# Nanobody variants against a DUF721 domain-containing protein

The target is a DUF721 domain-containing protein from a Patescibacteria bacterium.

Target sequence: MLDIKTLLEKTIKKHGFNKKIAEKKVKEVFSQVVEQLFDKGLAYRVKPMNIKEGYLTVASLSDSSIEQIKIKEAKIISKINQELGEDIVKNIKYLS

Starting nanobody, numbered sequentially along the chain: EVQLVESGGGLVQAGGSLRLSCVASGIISSDGSMAWYRQPPGNERDWVATILALGTRYADSVKGRFTVSRDNAKNTLYLQMNSLEPEDTATYYCWDAKRDIWGQGTLVTVSS

The two are predicted to dock like this:
């Protein structure tokens, strides 16, 4: 007979593992989408870091790169979510 | 099958206000990203504001003066424009990011 604590811990580990896989995919797709909508240079200057509670954190080498991303931010988010098949990304946070 | 129709444009004096509406004629996701762009006479289309599932964004030139919002029950995106300046004169377009579709535009003319 499985005890409840053990079952809960197993469920948490499985959920956490799926979050890591989803996060890795989100970051890959972000970089691909930025390259597609802009160029390889911008995709290099903005690096996806993590996703938490629908916020994708992106580090940028410059404020000008952030402003370029903001112009097409809605399309970037839409393309990421379309590729993933669900609405995972709901906003972007910037670190500079 | 989704069509976007903007309305609310017109002639207004500097310092005045207008509220633009963008009504979707089909089913759209309430969590989808939508945006307002504008095209000043003789110029390219510029980004104005974006509404996301969690939050909003504004171009520096309109920040503090414009507010984007949506009413999901009415499938309507709004742009409240306050403290209008002659530089805000443009045709304003609504854009649905997921479907990559544009409305027909509504002309805003701000006179000095």
């Amino acid at each position: 007979m499985l005890d409840i604590k053990t079952l809960l811990e197993k469920t948490i580990k499985k959920h956490g593992f799926n979050k890591k896989i989803a996060e890795k995919k989100v970051k890959e797709v972000f970089s691909q989408v930025v390259e597609q909508l802009f160029d390889k240079g911008l995709a290099y200057r903005v690096k996806p870091m993590n996703i938490k509670e629908g916020y994708l954190t992106v580090a940028s080498l410059s404020d000008s790169s952030i402003e370029q991303i903001k112009i097409k931010e809605a399309k970037i988010i839409s393309k990421i979510n379309q590729e993933l098949g669900e609405d995972i990304v709901k906003n972007i946070k910037y670190l500079s | 099958e989704v069509q976007l129709v903007e309305s609310g444009g017109g002639l207004v004096q500097a310092g005045g206000s207008l509220r633009l509406s963008c009504v979707a004629s089909g089913i759209i996701s309430s969590d989808g990203s939508m945006a307002w762009y504008r095209q000043p006479p003789g110029n390219e289309r510029d980004w104005v504001a974006t509404i996301l599932a969690l939050g909003t964004r504004y171009a520096d030139s309109v920040k503090g003066r414009f507010t984007v919002s949506r009413d999901n029950a009415k499938n309507t995106l709004y742009l409240q424009m306050n403290s209008l300046e002659p530089e805000d004169t443009a045709t304003y377009y609504c854009w649905d990011a997921k479907r990559d579709i544009w409305g027909q535009g509504t002309l805003v003319t701000v006179s000095s």

All structures, and the effect of every sequence change, are inferred by computation rather than measured.

## The loops facing target Ala74 and Asn91

The first variant is Gly55Gln/Ala97Ser. In the starting binder, Gly55 of CDR2 grazes target Asn91, and Ala97 of CDR3 rests against Ala74 on a target helix. The variant is predicted to bind far worse, so the starting design remains the incumbent. No reliable pose emerges. Glutamine may restrict a turn that needs glycine's flexibility, or serine may bring an unpartnered hydroxyl into a nonpolar contact.

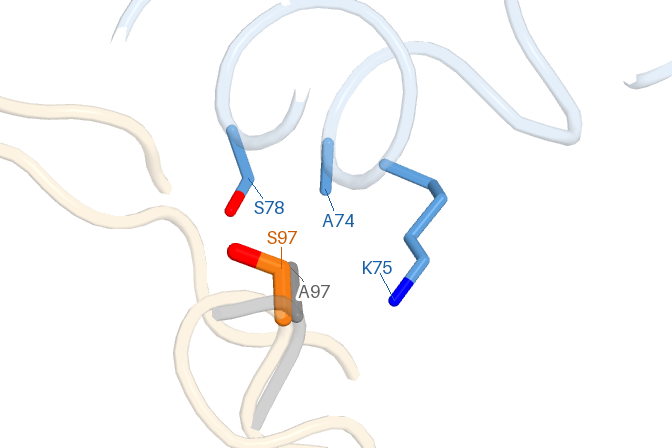
Ala97Ser, laid onto the earlier pose near target Ala74, Lys75 and Ser78, with the old side chain in gray, the new one in orange and target residues in blue. Throughout, dashed lines are the polar contacts of just the one model drawn; a bond that most other predictions lack is treated as absent in the text.

Ala53Phe/Ala97Gly enlarges the CDR2 residue lying against target Lys90 and removes the methyl group that meets target Ala74. The modelled interface deteriorates sharply, and the binder cannot be placed with confidence. An aromatic ring could crowd the target loop, while glycine would give up a small contact and loosen CDR3.

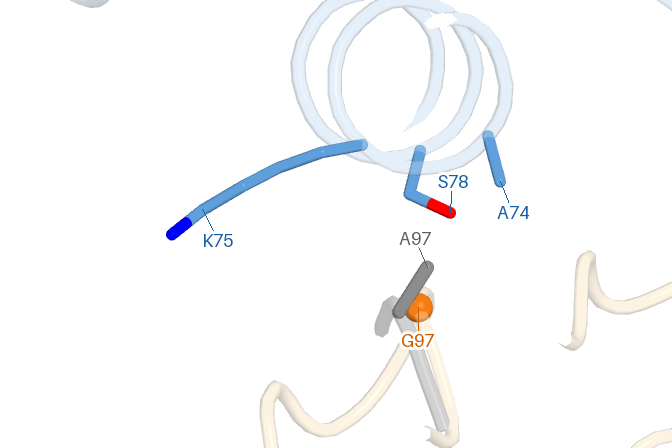
Ala97Gly beside target Ala74, Lys75 and Ser78.

In Ser33Val/Asp100Glu, the substitutions fall on CDR1 Ser33, which touches target Ala74, and CDR3 Asp100, which forms a salt bridge with target Lys75. This variant is predicted to bind better and becomes the incumbent. Val33 keeps the Ala74 contact, whereas Glu100 only brushes Lys75. Binder Leu52 loses contact with target Ile77, and binder Arg57 no longer lies against target Glu73, though their salt bridge persists. Valine may suit the nonpolar alanine, but the contacts do not readily explain the gain.

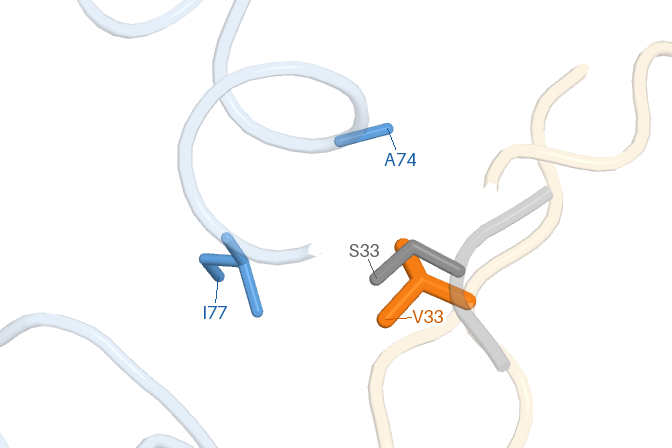
Ser33Val with target Ala74 and Ile77.

## CDR2 at the target strand, with CDR1 and CDR3

Ala53Gly/Leu54Gly strips adjacent side chains from CDR2. Both touch target Lys90, and Leu54 also lies against target Tyr55 while its backbone hydrogen-bonds to target Lys90 and Asn91. Predicted binding is much worse, with no dependable pose. Glycine can still make backbone hydrogen bonds, so the likelier costs are lost nonpolar surface and a loop too mobile to hold those bonds in register.

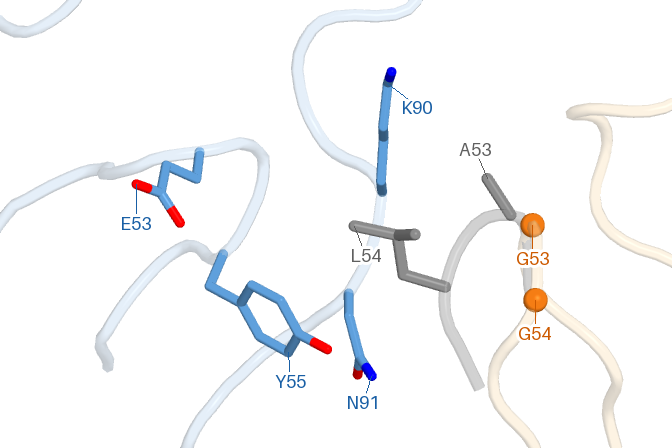
Ala53Gly/Leu54Gly on the earlier pose, near target Tyr55, Lys90 and Asn91.

Leu52Asn/Ala97Val alters a CDR2 leucine that contacts target Asn91, along with Ala97, which in this incumbent both touches target Ala74 and hydrogen-bonds through its backbone to target Ser78. A large deterioration of the modelled interface follows, leaving the binder's position uncertain. Asparagine may be costly to bury in leucine's place, and branched valine may push CDR3 away from the helix.

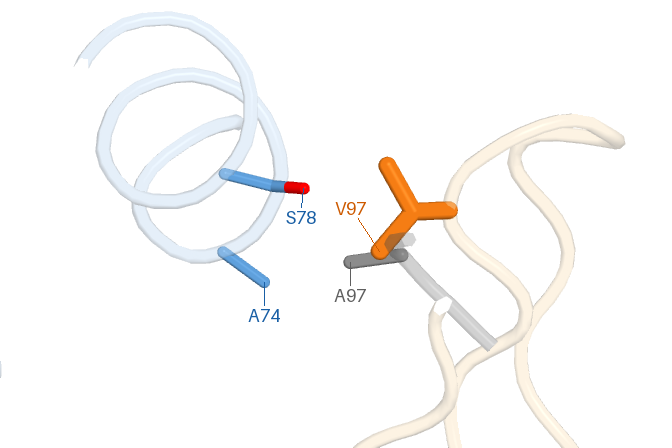
Ala97Val next to target Ala74 and Ser78.

Asp31Met/Leu54Phe replaces a CDR1 aspartate that skims target Asp87, and the leucine lying against target Tyr55 and Lys90. The pair is predicted to bind considerably worse and yields no trustworthy complex. Removing an acid near another acid would ordinarily relieve repulsion, but any such benefit is outweighed. The rigid phenyl ring may fit poorly beside Tyr55, although an exposed methionine could also contribute.

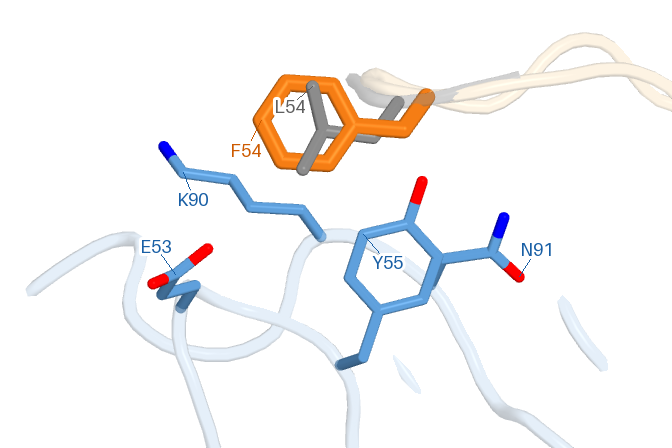
Leu54Phe among target Glu53, Tyr55, Lys90 and Asn91.

With Ala53Trp/Leu54Trp, the binder residues that cover target Lys90 and Tyr55 both take the largest side chain. The modelled interface deteriorates severely and no binding mode is settled. Adjacent indole rings probably leave too little room for the CDR2 backbone to approach the target. Both shrinking and enlarging this pair are thus disfavored, which suggests a need for closely matched size.

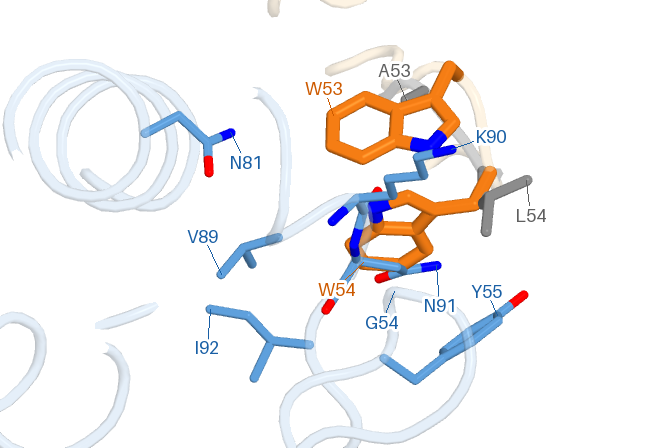
Ala53Trp/Leu54Trp superposed on the earlier pose, with target Tyr55, Lys90, Asn91 and Ile92.

## The charged contacts and the helix face

Arg57Trp/Glu100Ala removes a charge from each of CDR2 and CDR3. Binder Arg57 lies against target Lys70, forms a salt bridge with target Glu73, and hydrogen-bonds to target Asn91 and the Ile92 backbone, while binder Glu100 has only a marginal contact with target Lys75. The variant is predicted to bind far worse, and its placement is unresolved. Tryptophan cannot reproduce the arginine's charged network between helix and strand, a plausible cause, though losing the acid near the target's lysines may also matter.

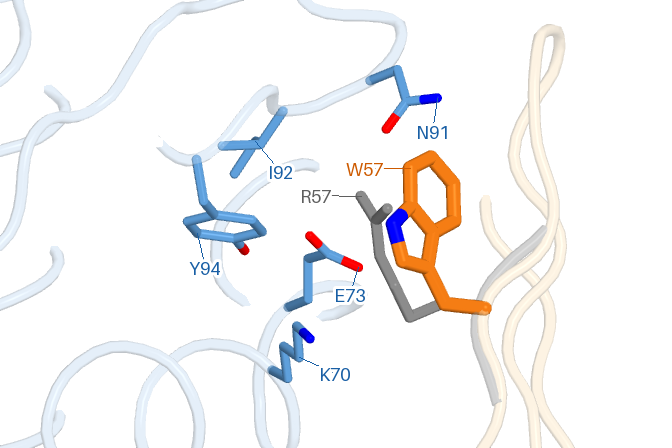
Arg57Trp on the earlier pose, surrounded by target Lys70, Glu73, Asn91, Ile92 and Tyr94.

Val33Tyr/Ala97His puts rings at CDR1 and CDR3 positions that both touch target Ala74, with Ala97 also bonding to target Ser78. The result is a much poorer modelled interface, without a credible pose. A target alanine lets the binder come very close to the helix, so either ring could obstruct that approach.

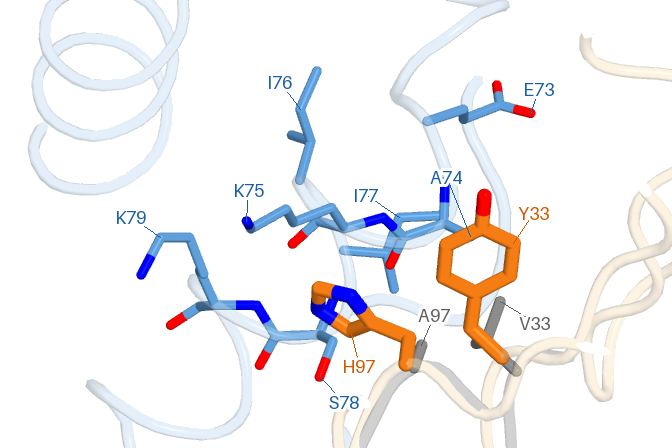
Val33Tyr/Ala97His laid onto the earlier pose along target residues Glu73 to Lys79.

Thr50Val/Arg57Lys is chemically conservative. CDR2 Thr50, which contacts target Ala74, trades its hydroxyl for a methyl, and Arg57, the partner of target Glu73, Asn91 and Ile92, keeps its charge. Binding is predicted to be far worse. The nanobody adopts a different pose, with Val50 against target Met49 and Lys57 touching target Leu95 and hydrogen-bonding to the target Ser96 backbone. The relocation suggests that the original site depends on the threonine hydroxyl, the arginine's broad guanidinium group, or both.

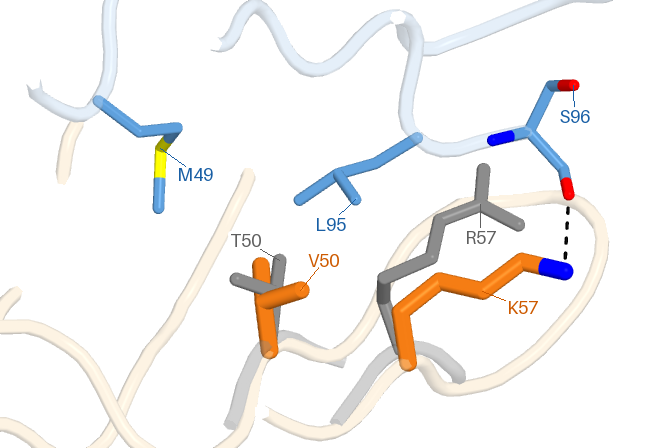
Thr50Val/Arg57Lys near target Met49, Leu95 and Ser96, with the old binder laid onto the new pose.

Thr50Ala/Glu100Lys shortens the threonine facing target Ala74 and reverses the charge of the glutamate at the edge of target Lys75. The modelled interface deteriorates greatly, and no pose is well supported. Lys100 would face a helix carrying Lys75 and Lys79, making repulsion likely, while Ala50 could leave a gap.

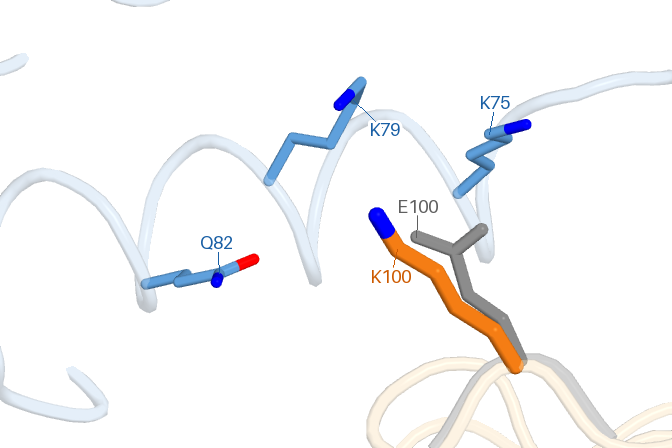
Glu100Lys placed on the earlier pose, near target Lys75, Lys79 and Gln82.

Leu54Pro/Arg57Lys changes the CDR2 leucine whose backbone bonds to target Lys90 and Asn91, together with the arginine linking target Glu73 to the strand. This combination is also predicted to bind much worse, with no convincing placement. Proline lacks an amide hydrogen and constrains the backbone, which may disrupt the pairing with Lys90, and lysine offers fewer hydrogen-bond donors than arginine.

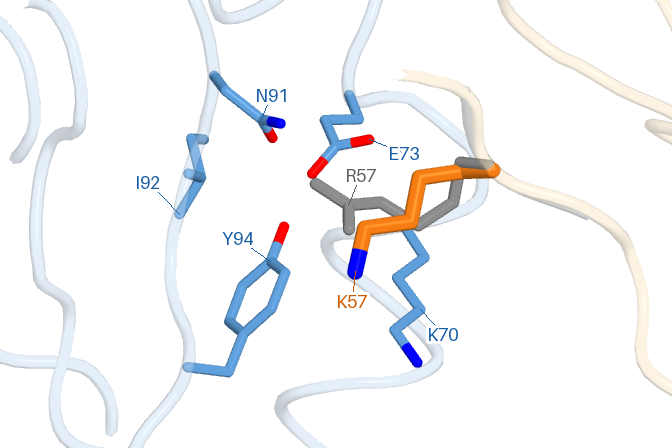
Arg57Lys on the earlier pose, with target Lys70, Glu73, Asn91, Ile92 and Tyr94.

## CDR3 and the surroundings of target Ala74

Asp31His/Ala97Ile replaces the CDR1 acid that grazes target Asp87 and the CDR3 alanine that meets target Ala74 and Ser78. Predicted binding falls steeply, and the complex is poorly defined. Isoleucine may be too large for the space against the helix. Polar, smaller and bulkier replacements of Ala97 have all fared badly, although always alongside another substitution.

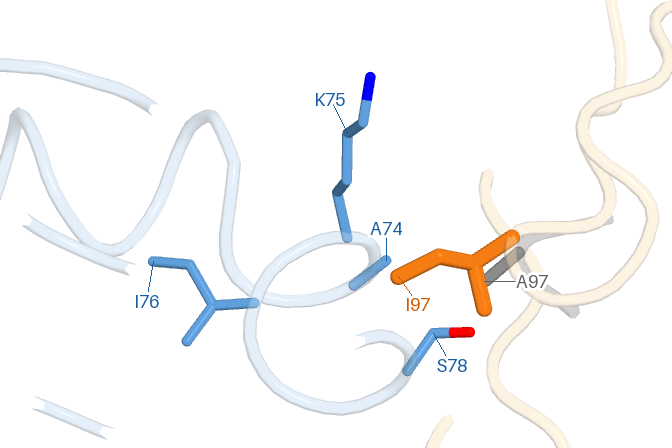
Ala97Ile superposed on the earlier pose, beside target Ala74, Lys75 and Ser78.

Leu52Gly/Glu100Asp removes the side chain touching target Asn91 and restores the original, shorter acid near target Lys75. The modelled interface deteriorates by a wide margin, and the binder finds no clear position. Because the starting design accommodates Asp100, glycine is the stronger suspect. As with asparagine at this position, nonpolar bulk is lost.

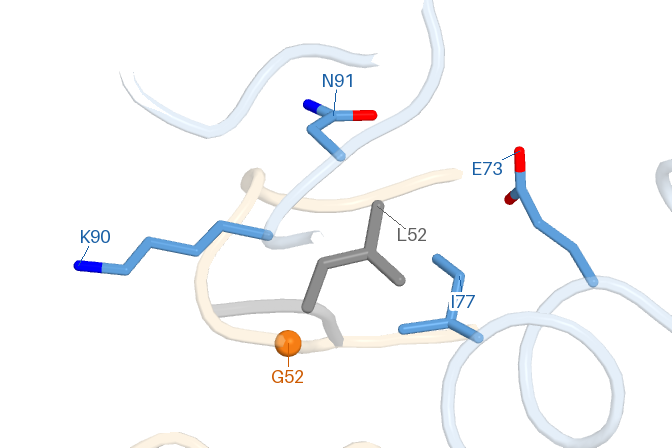
Leu52Gly on the earlier pose, near target Glu73, Ile77, Lys90 and Asn91.

Trp95Met/Ala97Val acts on CDR3, where Trp95 lies against target Ala74 and Lys75, and Ala97 meets target Ala74 and Ser78. The variant is predicted to bind far worse. Met95 makes no lasting target contact, and Val97 touches Ala74 but lacks the Ser78 hydrogen bond. Binder Ser30 and Asp31 gain hydrogen bonds to target Asp87, and Asp31 also to target Ser78. Meanwhile, framework Tyr37 loses its bond to the target Ile71 backbone, and framework Trp47 leaves target Lys70 and Ile71. The binder appears to tilt toward CDR1, gaining polar contacts that do not replace the framework's grip.

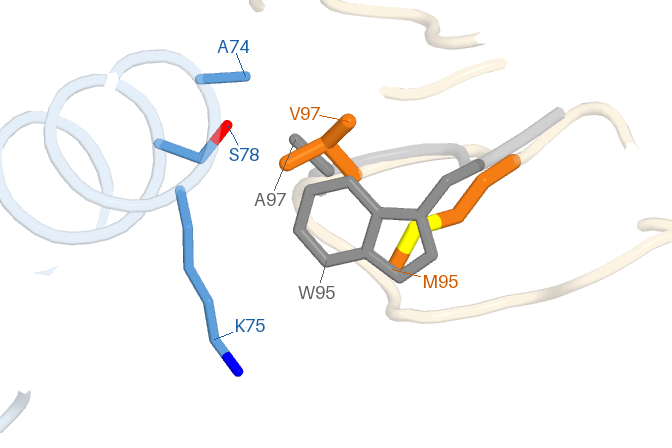
Trp95Met/Ala97Val with target Ala74, Lys75 and Ser78.

Val33Ser/Leu52Val returns serine to the CDR1 position facing target Ala74 and shortens the leucine against target Asn91. The modelled interface improves, and this variant becomes the incumbent, retaining Glu100. Ser33 still touches Ala74, while Val52 contacts both Asn91 and target Ile77. The binder's Leu54 backbone gains a hydrogen bond to target Tyr55, its Arg57 settles against target Glu73, and the bond to target Ser78 passes from binder Ala97 to the Lys98 backbone. Smaller side chains may let CDR2 sit closer, with valine preserving the nonpolar character that asparagine and glycine lack. Neither substitution is tested alone.

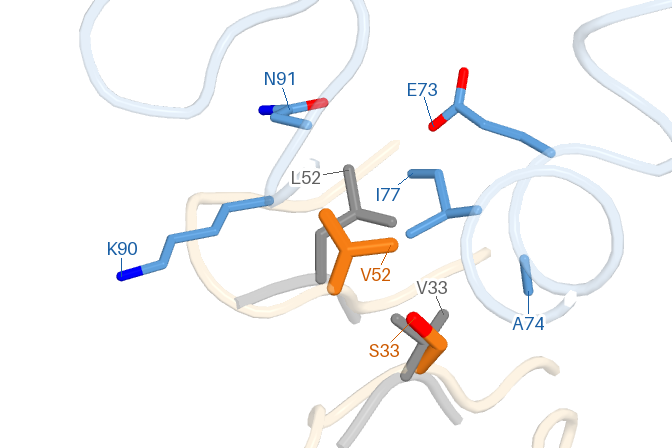
Val33Ser/Leu52Val with target Glu73, Ala74, Ile77, Lys90 and Asn91.

Trp95Tyr/Arg99Asn changes CDR3 residues that have no persistent target contact in this incumbent. The variant is predicted to bind better, and both substitutions are carried forward. Tyr95 lightly touches target Lys75, Asn99 makes no steady contact, and binder Ala97 regains its backbone hydrogen bond to target Ser78. The effect may be indirect: tyrosine, unlike methionine, keeps an aromatic ring at the base of the loop, and removing arginine reduces positive charge near a lysine-rich helix.

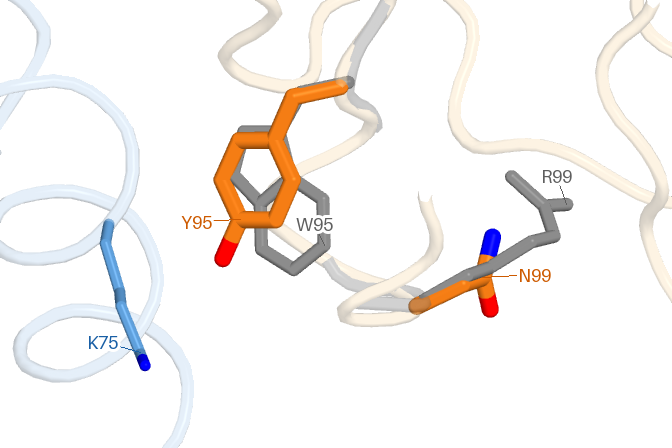
Trp95Tyr/Arg99Asn with target Lys75.

## CDR1 and CDR2 around target Glu73

Ser33Asp/Arg57Lys places an acid at the position facing target Ala74 and replaces an arginine that now lies against target Lys70, Glu73 and Tyr94, besides making its polar bonds. The modelled interface deteriorates substantially, so the incumbent stands. Asp33 touches target Ala74 and Ile77. Lys57 keeps the Glu73 salt bridge and the hydrogen bonds to target Asn91 and Ile92, but loses Lys70 and Tyr94. Burying a carboxylate against nonpolar residues is probably costly, as may be the loss of arginine's flat contact surface.

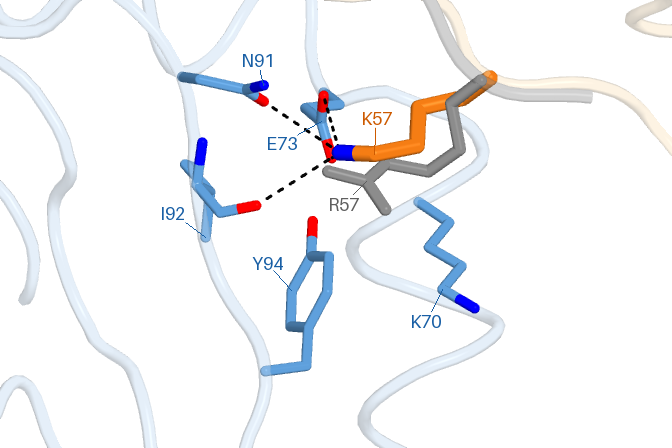
Arg57Lys among target Lys70, Glu73, Asn91, Ile92 and Tyr94.

## The resulting interface

The best design carries Leu52Val/Trp95Tyr/Arg99Asn/Asp100Glu. It is predicted to bind far better than the starting nanobody, and its interface is modelled with confidence.

Final sequence: EVQLVESGGGLVQAGGSLRLSCVASGIISSDGSMAWYRQPPGNERDWVATIVALGTRYADSVKGRFTVSRDNAKNTLYLQMNSLEPEDTATYYCYDAKNEIWGQGTLVTVSS

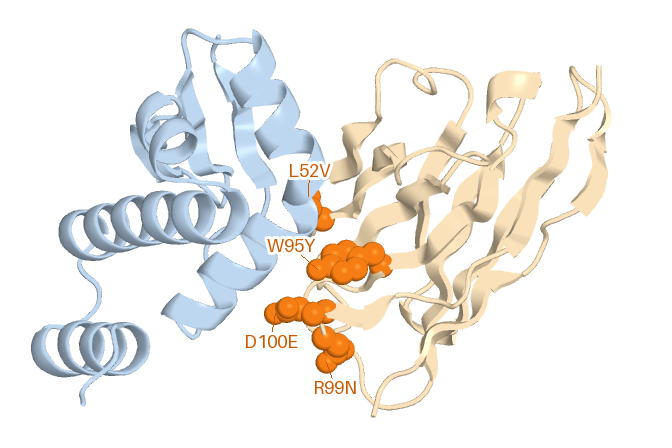
The whole final complex, with the target in pale blue, the binder in pale orange and side chains that differ from the start as orange spheres.

Because every variant pairs substitutions, the preferences of single positions remain inferences. The predictions favor a close fit over target Ala74, with serine or valine at binder position 33, threonine at 50 and alanine at 97. Beside this patch, framework Tyr37 and Trp47 hold the target's Lys70–Ile71 region, and the backbones of binder Ala97 and Lys98 bond to target Ser78.

In CDR2, the predictions favor a compact nonpolar residue at 52 against target Ile77 and Asn91, followed by Ala53 and Leu54 against target Lys90, with Leu54 also covering target Tyr55 and supplying backbone hydrogen bonds. Binder Arg57 ties target Glu73 to Asn91 and Ile92, and every variant replacing it, even with lysine, is predicted to bind far worse. In CDR3, the favored combination is an aromatic residue at 95, a neutral one at 99 and an acid at 100, where glutamate forms a salt bridge with target Lys79 in the final model.

The predictions argue against bulky or acidic side chains facing target Ala74, glycine at binder positions 52 to 54, rings or proline at 53 and 54, and added positive charge opposite the lysines of the target helix.